# Mutating an antibody Fv against a bacterial DUF2283 protein

The starting design is an antibody Fv that lays its heavy CDR3 along the N-terminal strand of a bacterial DUF2283 domain-containing protein. Every structure and binding effect here comes from computational prediction, not experiment.

Target: MRLSYHADTDSLYIHLVERPGTEAQEVAPGIVVDFDDSGKPVGIDIDHAQSVLDLTTLEAESLPLKVSTA

Starting design: VH: EVQLVESGAEVKKPGASVKVSCKASGYTFTKYAIHWVRQAPGQRLEWMGWIKFETGRTKYSQKFQDRVTITRDTSASTAYMELSSLRSEDTAIYYCARLDITIEYEDGTVKKTISDYWGQGTLVTVSS VL: QSALTQPASVSGSPGQSITISCTGTSSDIGGYNFVSWFQQHPGKAPKLMLYDVSKRPSGVSSRFSGSKSGNTASLTISGLQAEDEADYYCSSLAPGTPLVFGGGTKLTVL

Folding the sequences together gives this model.
């Protein structure tokens, strides 16, 4: 999962997966979900990011991470 | 590759309106803004506004907000800038541009990227 | 937002170094590192020369360098060449606010 902050527009894009989106839907004011051609979400765009999000921190908890060992 | 191609030069009378188009080629139009910047002869660059292509959200310069309308057509990959109530002072070259400043966070890594892509400019002449 | 202040013109001889200043406020130049410099030759669209105060895009000569101190950013061009004769604009961005340009500086290479 990758986050892209666009400073010119004050928008945060959340790349859920690294697949191209073919269709977008505004699910709430200022929140758009990109979907692939199977209807699966691939990204989320959040407008007005500084006013609706706390961008001073980034925390991830309890992610199901796989540990690779040589 | 990203390329911005603008519509041709226009000659207008005072009081008329002009609508300049900016066609984007490339796959990145949905996540980025198109900025509009003008330059009168011998004058500085003047930012007019931007449109976020994916949502149609706009931001306008306070100077132009009463006379400028920026729109887009996602199916045509084209942004438009319309300036109304034209005056001789509006004689200028009008540029569209992608002026992206992006900060990416991935796997605990921060990467900043920047790009600038400019249209060729559209001369709008306002004369009586 | 206030416009950024640049000198109207600067000049130098081939081989010399020159510096162009760009002064803003704590709300723009002083508060953020989203400072860019554009070069514009007559009849051409602007071209990005520096971003993030001092970083060069691919293809831009290392003769172009940048710095910032307080509310003032600086573009330095070393080893002046005839093709460096152009207008130079600084810009500054505070996220989500209007993009601000400087008034431009005409560089003449004598």
């Amino acid at each position: 999962m990758r986050l892209s902050y666009h400073a010119d527009t004050d928008s945060l894009y959340i790349h859920l997966v690294e697949r191209p989106g073919t269709e977008a839907q505004e699910v709430a004011p200022g929140i758009v979900v990109d979907f692939d051609d199977s209807g699966k979400p691939v990204g989320i765009d959040i407008d007005h990011a500084q006013s609706v999000l706390d961008l001073t921190t980034l925390e991830a908890e309890s992610l199901p991470l796989k540990v690779s060992t040589a | 590759e990203v390329q911005l191609v603008e519509s041709g030069a226009e000659v207008k009378k005072p009081g008329a309106s002009v609508k300049v188009s900016c066609k984007a080629s490339g796959y990145t139009f949905t996540k980025y803004a198109i900025h509009w910047v003008r330059q009168a002869p011998g004058q500085r660059l003047e930012w007019m506004g931007w449109i976020k292509f994916e949502t149609g959200r706009t931001k306008y310069s306070q100077k132009f907000q009463d006379r400028v309308t920026i729109t887009r057509d996602t199916s045509a990959s084209t942004a438009y800038m319309e300036l109304s109530s034209l005056r001789s002072e509006d004689t200028a070259i009008y540029y569209c541009a992608r002026l992206d400043i992006t900060i990416e966070y991935e796997d605990g890594t921060v990467k900043k990227t920047i790009s600038d892509y400019w249209g060729q400019g559209t001369l709008v002449t306002v004369s009586s | 937002q206030s416009a950024l202040t640049q000198p109207a013109s600067v000049s130098g001889s081939p081989g010399q170094s020159i510096t162009i200043s760009c002064t803003g406020t704590s709300s723009d130049i002083g508060g953020y590192n989203f400072v860019s410099w554009f070069q514009q030759h007559p009849g051409k669209a602007p071209k990005l020369m520096l971003y993030d105060v001092s970083k060069r895009p691919s293809g831009v000569s290392s003769r172009f360098s940048g710095s910032k101190s307080g509310n003032t950013a600086s573009l330095t061009i070393s080893g002046l060449q005839a093709e460096d004769e152009a207008d130079y604009y600084c810009s500054s961005l505070a996220p989500g606010t209007p993009l601000v340009f400087g008034g431009g500086t005409k560089l003449t290479v004598l």

Numbering runs sequentially along each chain, and residues not marked heavy or light are the target's.

Heavy Ile101, Ile103 and Tyr105 make backbone hydrogen bonds with target Ala7, Tyr5 and Leu3. Heavy His35, heavy Trp50 and light Leu93 surround Asp8 in the adjoining loop, while heavy Lys52 and Arg57 form salt bridges with target Asp47.

## 1. Heavy 33 and 99

Heavy alanine 33 to lysine comes with heavy leucine 99 to lysine. Both original residues graze Asp8, the alanine also Thr9. Predicted affinity decreases sharply. No reliable pose emerges, but the space around Asp8 may be too tight for lysines, despite their complementary charge.

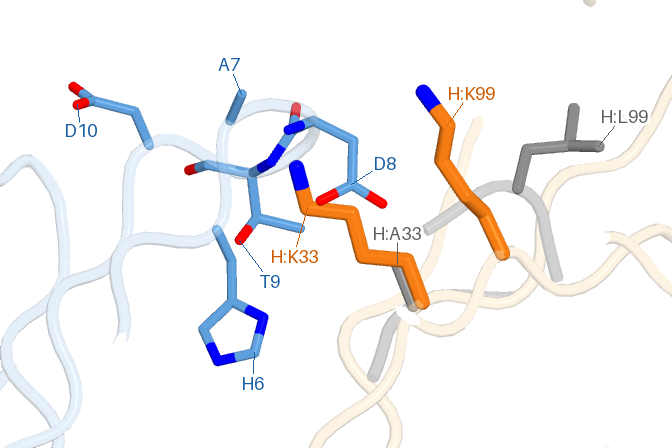
Heavy Lys33 and Lys99 are overlaid on the parent's pose near target Asp8 and Thr9, with old side chains gray, new ones orange and target residues blue. Only one of the repeated predictions is pictured each time, with dashes for its possible hydrogen bonds; the text follows the consensus of the predictions, so the two can differ.

## 2. Light 93

Light leucine 93 to phenylalanine enlarges a side chain resting against Ala7 and Asp8. This is expected to hurt. The pose is uncertain, though a rigid ring could crowd the loop.

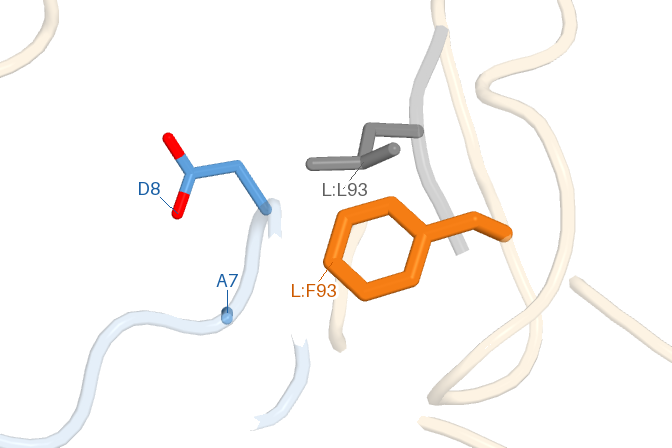
Light leucine 93 to phenylalanine is shown beside target Ala7 and Asp8.

## 3. Heavy 32, 103 and 105

The heavy mutations are tyrosine 32 to serine, isoleucine 103 to tyrosine and tyrosine 105 to tryptophan, at positions touching His6, Tyr5, and Leu3 with Leu58, respectively. Predicted affinity hardly moves. Both new aromatics preserve the strand pairing, which may explain the tolerance, although the serine leaves His6 and heavy Trp50 and Arg57 lose hydrogen bonds.

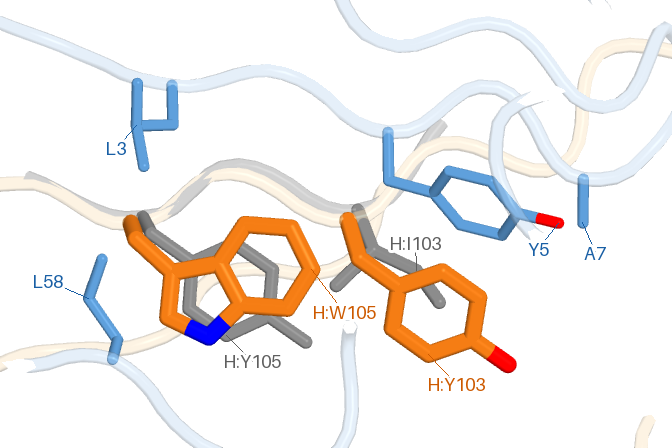
The new heavy Tyr103 and Trp105 appear with target Leu3, Tyr5 and Leu58.

## 4. Heavy 31

Heavy lysine 31 to glutamate reverses a charge lying against Tyr13. The variant comes out level in the prediction. Glutamate keeps that contact and sits near Asp34, apparently at little net cost.

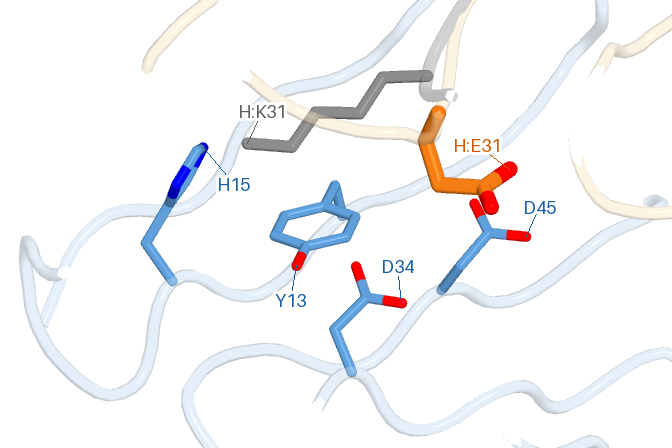
Heavy lysine 31 to glutamate is drawn with target Tyr13 and Asp34.

## 5. Heavy 54

Heavy glutamate 54 to arginine replaces a side chain close to Asp34 and Asp45. It is predicted to improve binding and enters the parent sequence. Arginine forms a salt bridge with Asp34, so the gain likely comes from turning repulsion into attraction.

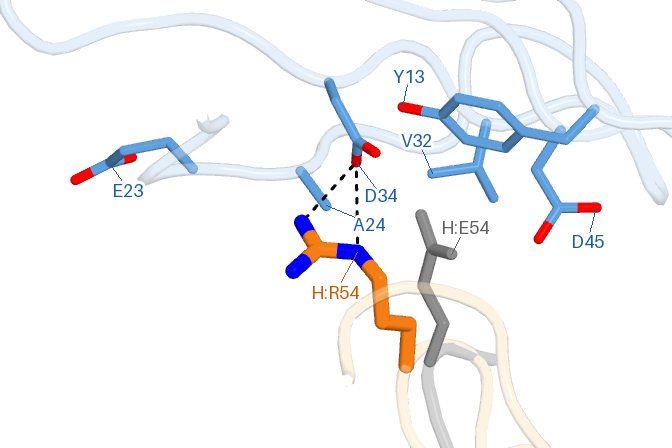
Heavy glutamate 54 to arginine appears with target Tyr13, Val32, Asp34 and Asp45.

## 6. Heavy 32 and 57

Heavy tyrosine 32 to threonine accompanies heavy arginine 57 to proline. The tyrosine touches His6; the arginine engages Thr9, Ser11, Asp47 and His48. Together they are predicted to impair binding. Threonine only skims His6, and proline Asp47. Losing arginine's salt bridge and hydrogen bonds is the likelier cause, though neither mutation is isolated.

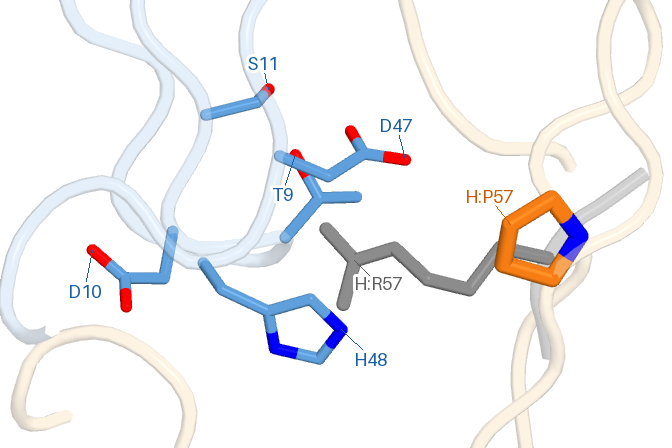
Heavy arginine 57 to proline is shown with target Thr9, Ser11, Asp47 and His48.

## 7. Heavy 99 and light 95

Heavy leucine 99 to glutamate is paired with light proline 95 to glutamate. The leucine brushes Asp8, and the proline Tyr5, Ala7, Asp10 and Gln50. The variant comes out far behind in the prediction. It has no dependable pose; repulsion from Asp8 and Asp10 is a plausible cause.

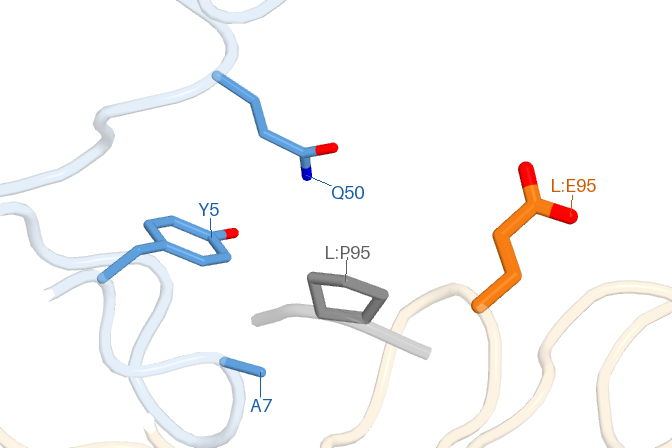
Light proline 95 to glutamate is overlaid on the parent's pose near target Tyr5, Ala7 and Gln50.

## 8. Heavy 50 and 55

Heavy tryptophan 50 to glutamine joins heavy threonine 55 to valine. The tryptophan hydrogen-bonds to the Asp8 backbone and covers Thr9; the threonine grazes Val32, Asp45 and Asp47. Predicted affinity decreases. Valine settles against Val32, but glutamine scarcely reaches the loop, suggesting the indole is missed.

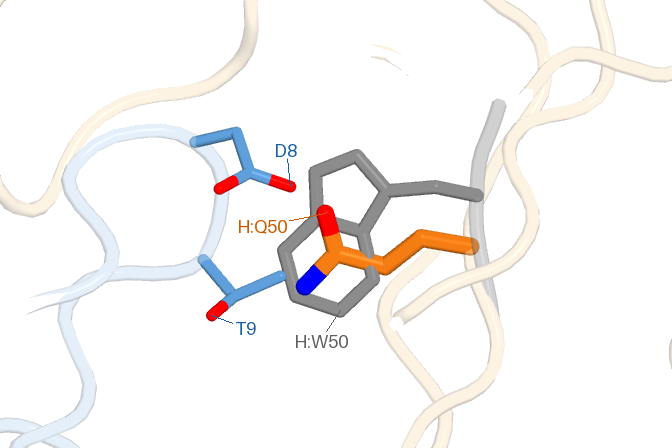
Heavy tryptophan 50 to glutamine appears beside target Asp8 and Thr9.

## 9. Heavy 56 and 102, light 32

This variant combines heavy glycine 56 to alanine, heavy threonine 102 to isoleucine and light tyrosine 32 to asparagine. Only the threonine makes steady contact, touching Ser4 and hydrogen-bonding to His6. The set is predicted to boost binding, and all three are carried forward. Isoleucine lies against His6 without the hydrogen bond, and the others stay clear. Its strand-favoring, nonpolar side chain may help, but the credit cannot be divided.

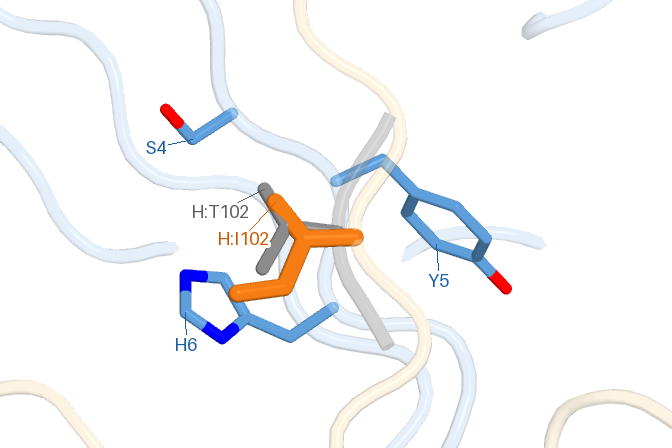
Heavy threonine 102 to isoleucine is drawn with target Ser4, Tyr5 and His6.

## 10. Heavy 105 and 106

Heavy tyrosine 105 to phenylalanine alters the ring on Leu3 and Leu58, while heavy glutamate 106 to isoleucine removes an acid touching Arg2 near Glu18. Predicted binding is essentially unchanged. Both replacements keep the packing, so the hydroxyl and charge seem dispensable.

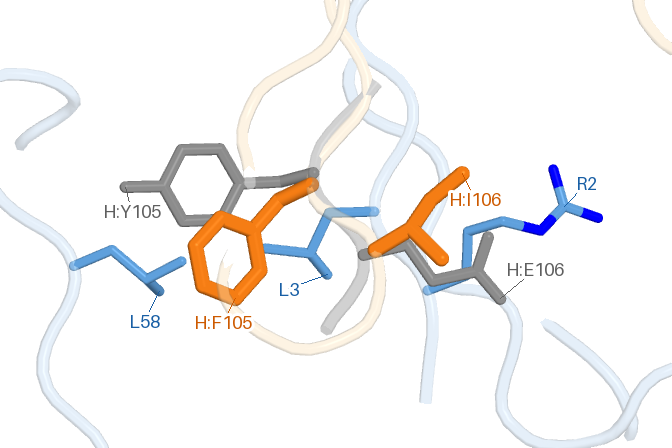
The new heavy Phe105 and Ile106 appear with target Arg2, Leu3 and Leu58.

## 11. Heavy 104 and 105

Heavy glutamate 104 to threonine comes with heavy tyrosine 105 to proline. The glutamate forms a salt bridge with Arg2 and hydrogen-bonds to Ser4; the tyrosine pairs with the Leu3 backbone. The combination is predicted to diminish binding. Threonine bonds to the Leu3 backbone instead. Proline still touches Leu3 and Leu58 but, lacking an amide hydrogen, loses the backbone pairing, which probably explains the drop.

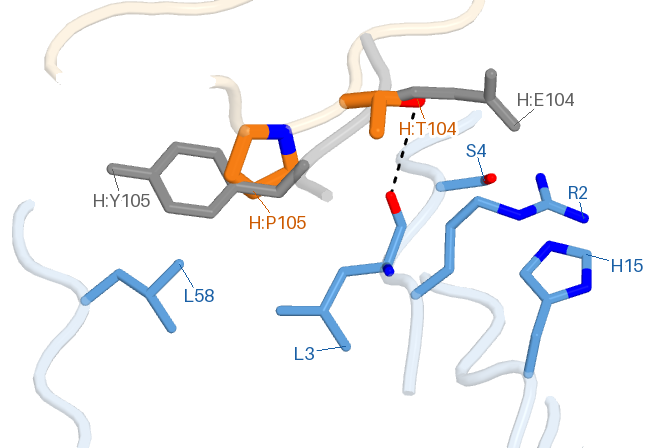
The new heavy Thr104 and Pro105 are shown with target Arg2, Leu3, Ser4 and Leu58.

## 12. Heavy 105 and light 31

Heavy tyrosine 105 to phenylalanine, against Leu3 and Leu58, accompanies light glycine 31 to alanine, outside the interface. Predicted affinity holds steady. Phenylalanine retains the backbone bond and Leu58 contact, which apparently suffice.

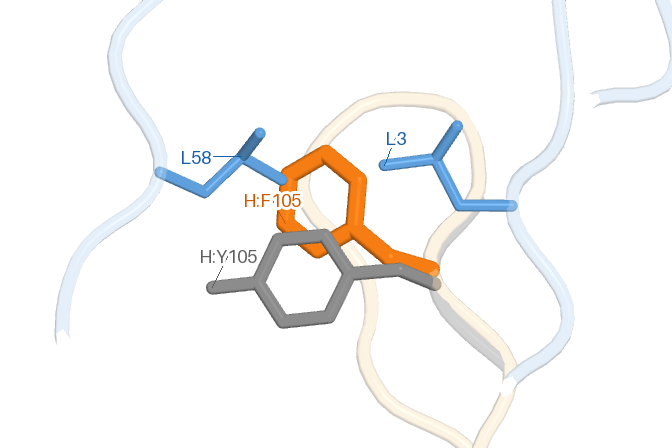
Heavy tyrosine 105 to phenylalanine appears beside target Leu3 and Leu58.

## 13. Heavy 101, 104 and 105

Heavy isoleucine 101 to valine, glutamate 104 to threonine and tyrosine 105 to phenylalanine change residues contacting the target from Ala7 back to Arg2. They are expected neither to help nor to hurt. Valine holds Ala7, and threonine touches Arg2 and bonds to Ser4. With backbone pairing intact, the salt bridge seems expendable, further implicating proline in variant 11.

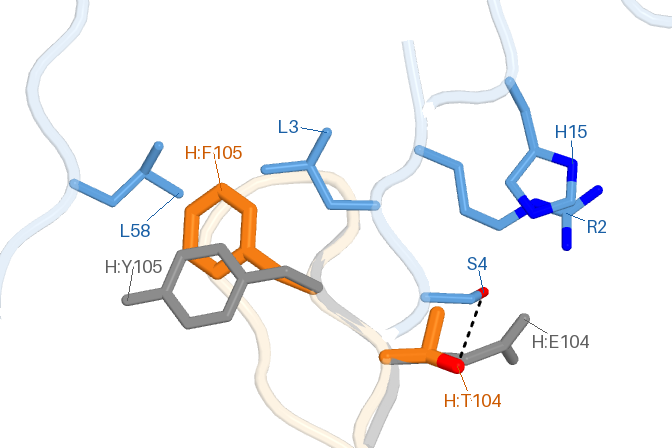
The new heavy Thr104 and Phe105 are drawn with target Arg2, Leu3, Ser4 and Leu58.

## 14. Heavy 29 and light 98

Heavy phenylalanine 29 to valine and light proline 98 to glycine replace residues with no consistent target contact. Predicted affinity increases, and both join the parent sequence. Neither new residue engages the target, although light Leu93 regains contacts with Ala7 and Asp8 lost in variant 9. The loops may resettle, but direct contacts do not explain the gain.

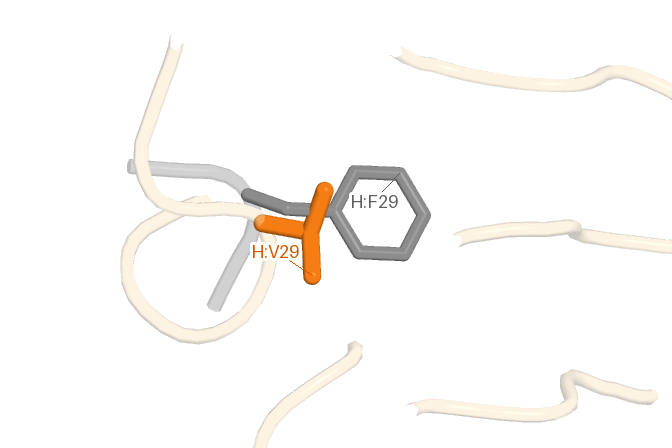
Heavy phenylalanine 29 to valine is shown with no target residue near enough to draw.

## 15. Heavy 104 and 105, light 94

Heavy glutamate 104 to threonine and tyrosine 105 to phenylalanine, facing Arg2, Leu3, Ser4 and Leu58, come with light alanine 94 to isoleucine, at a noncontacting position. The prediction is about even. The isoleucine stays off the target and the strand remains paired, presumably why little changes.

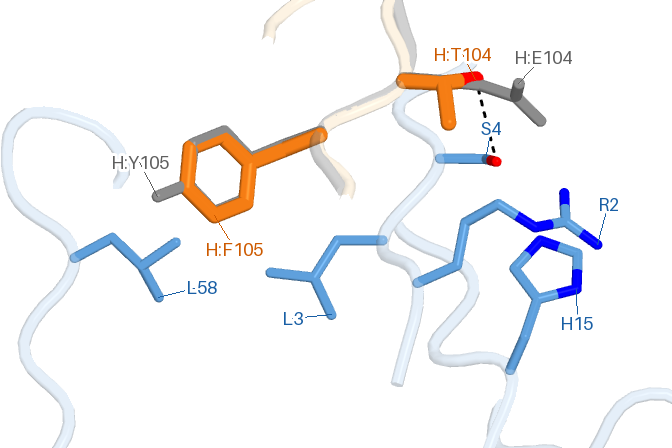
The substituted heavy Thr104 and Phe105 appear near target Arg2, Leu3, Ser4 and Leu58.

## 16. Heavy 104 and 105

Heavy glutamate 104 to threonine and tyrosine 105 to phenylalanine now stand alone, starting from those same contacts. Predicted binding stays much the same. The hydrogen bonds to Ser4 and Leu3 persist, again suggesting that the Arg2 salt bridge is optional.

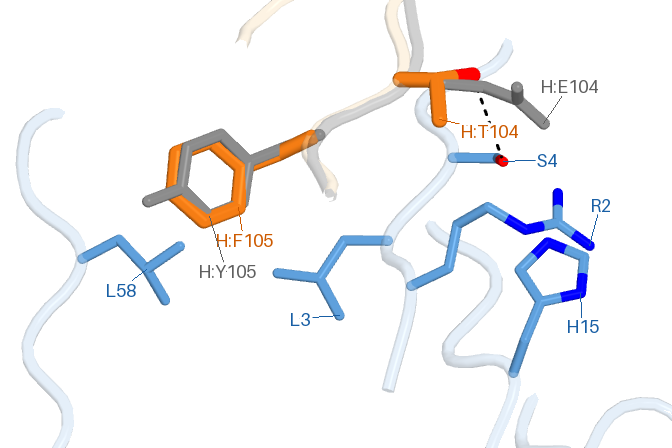
Target Arg2, Leu3, Ser4 and Leu58 are shown with the new heavy Thr104 and Phe105.

## What the target wants

The best design is variant 14, carrying heavy Val29, Arg54, Ala56 and Ile102 with light Asn32 and Gly98. It comes out far ahead of the start in the prediction, with moderate confidence in its modelled interface.

Final design: VH: EVQLVESGAEVKKPGASVKVSCKASGYTVTKYAIHWVRQAPGQRLEWMGWIKFRTARTKYSQKFQDRVTITRDTSASTAYMELSSLRSEDTAIYYCARLDIIIEYEDGTVKKTISDYWGQGTLVTVSS VL: QSALTQPASVSGSPGQSITISCTGTSSDIGGNNFVSWFQQHPGKAPKLMLYDVSKRPSGVSSRFSGSKSGNTASLTISGLQAEDEADYYCSSLAPGTGLVFGGGTKLTVL

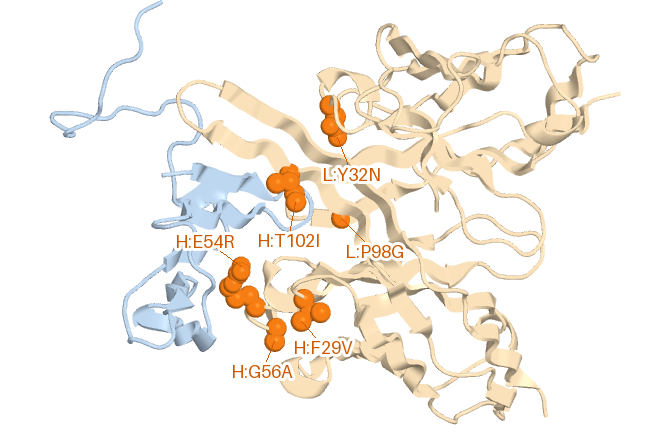
The final complex shows the target in pale blue, the binder in pale orange and the mutated side chains as orange spheres.

The predictions favor a heavy CDR3 that pairs with the target through the backbone of positions 101, 103 and 105. Nonpolar or aromatic side chains suit these sites, while heavy 104 and 106 need not be acidic.

They also favor positive charge at heavy 52, 54 and 57, facing target Asp34, Asp45 and Asp47. Heavy Arg54 is the only individually isolated gain, and in the final model it bridges Asp34 and Asp45 while resting on Tyr13 and Val32.

Around target Ala7 and Asp8, they favor keeping heavy His35, heavy Trp50 and light Leu93. They disfavor added bulk or charge beside that loop, and proline at heavy 57 or 105, though most of this evidence comes from combined mutations.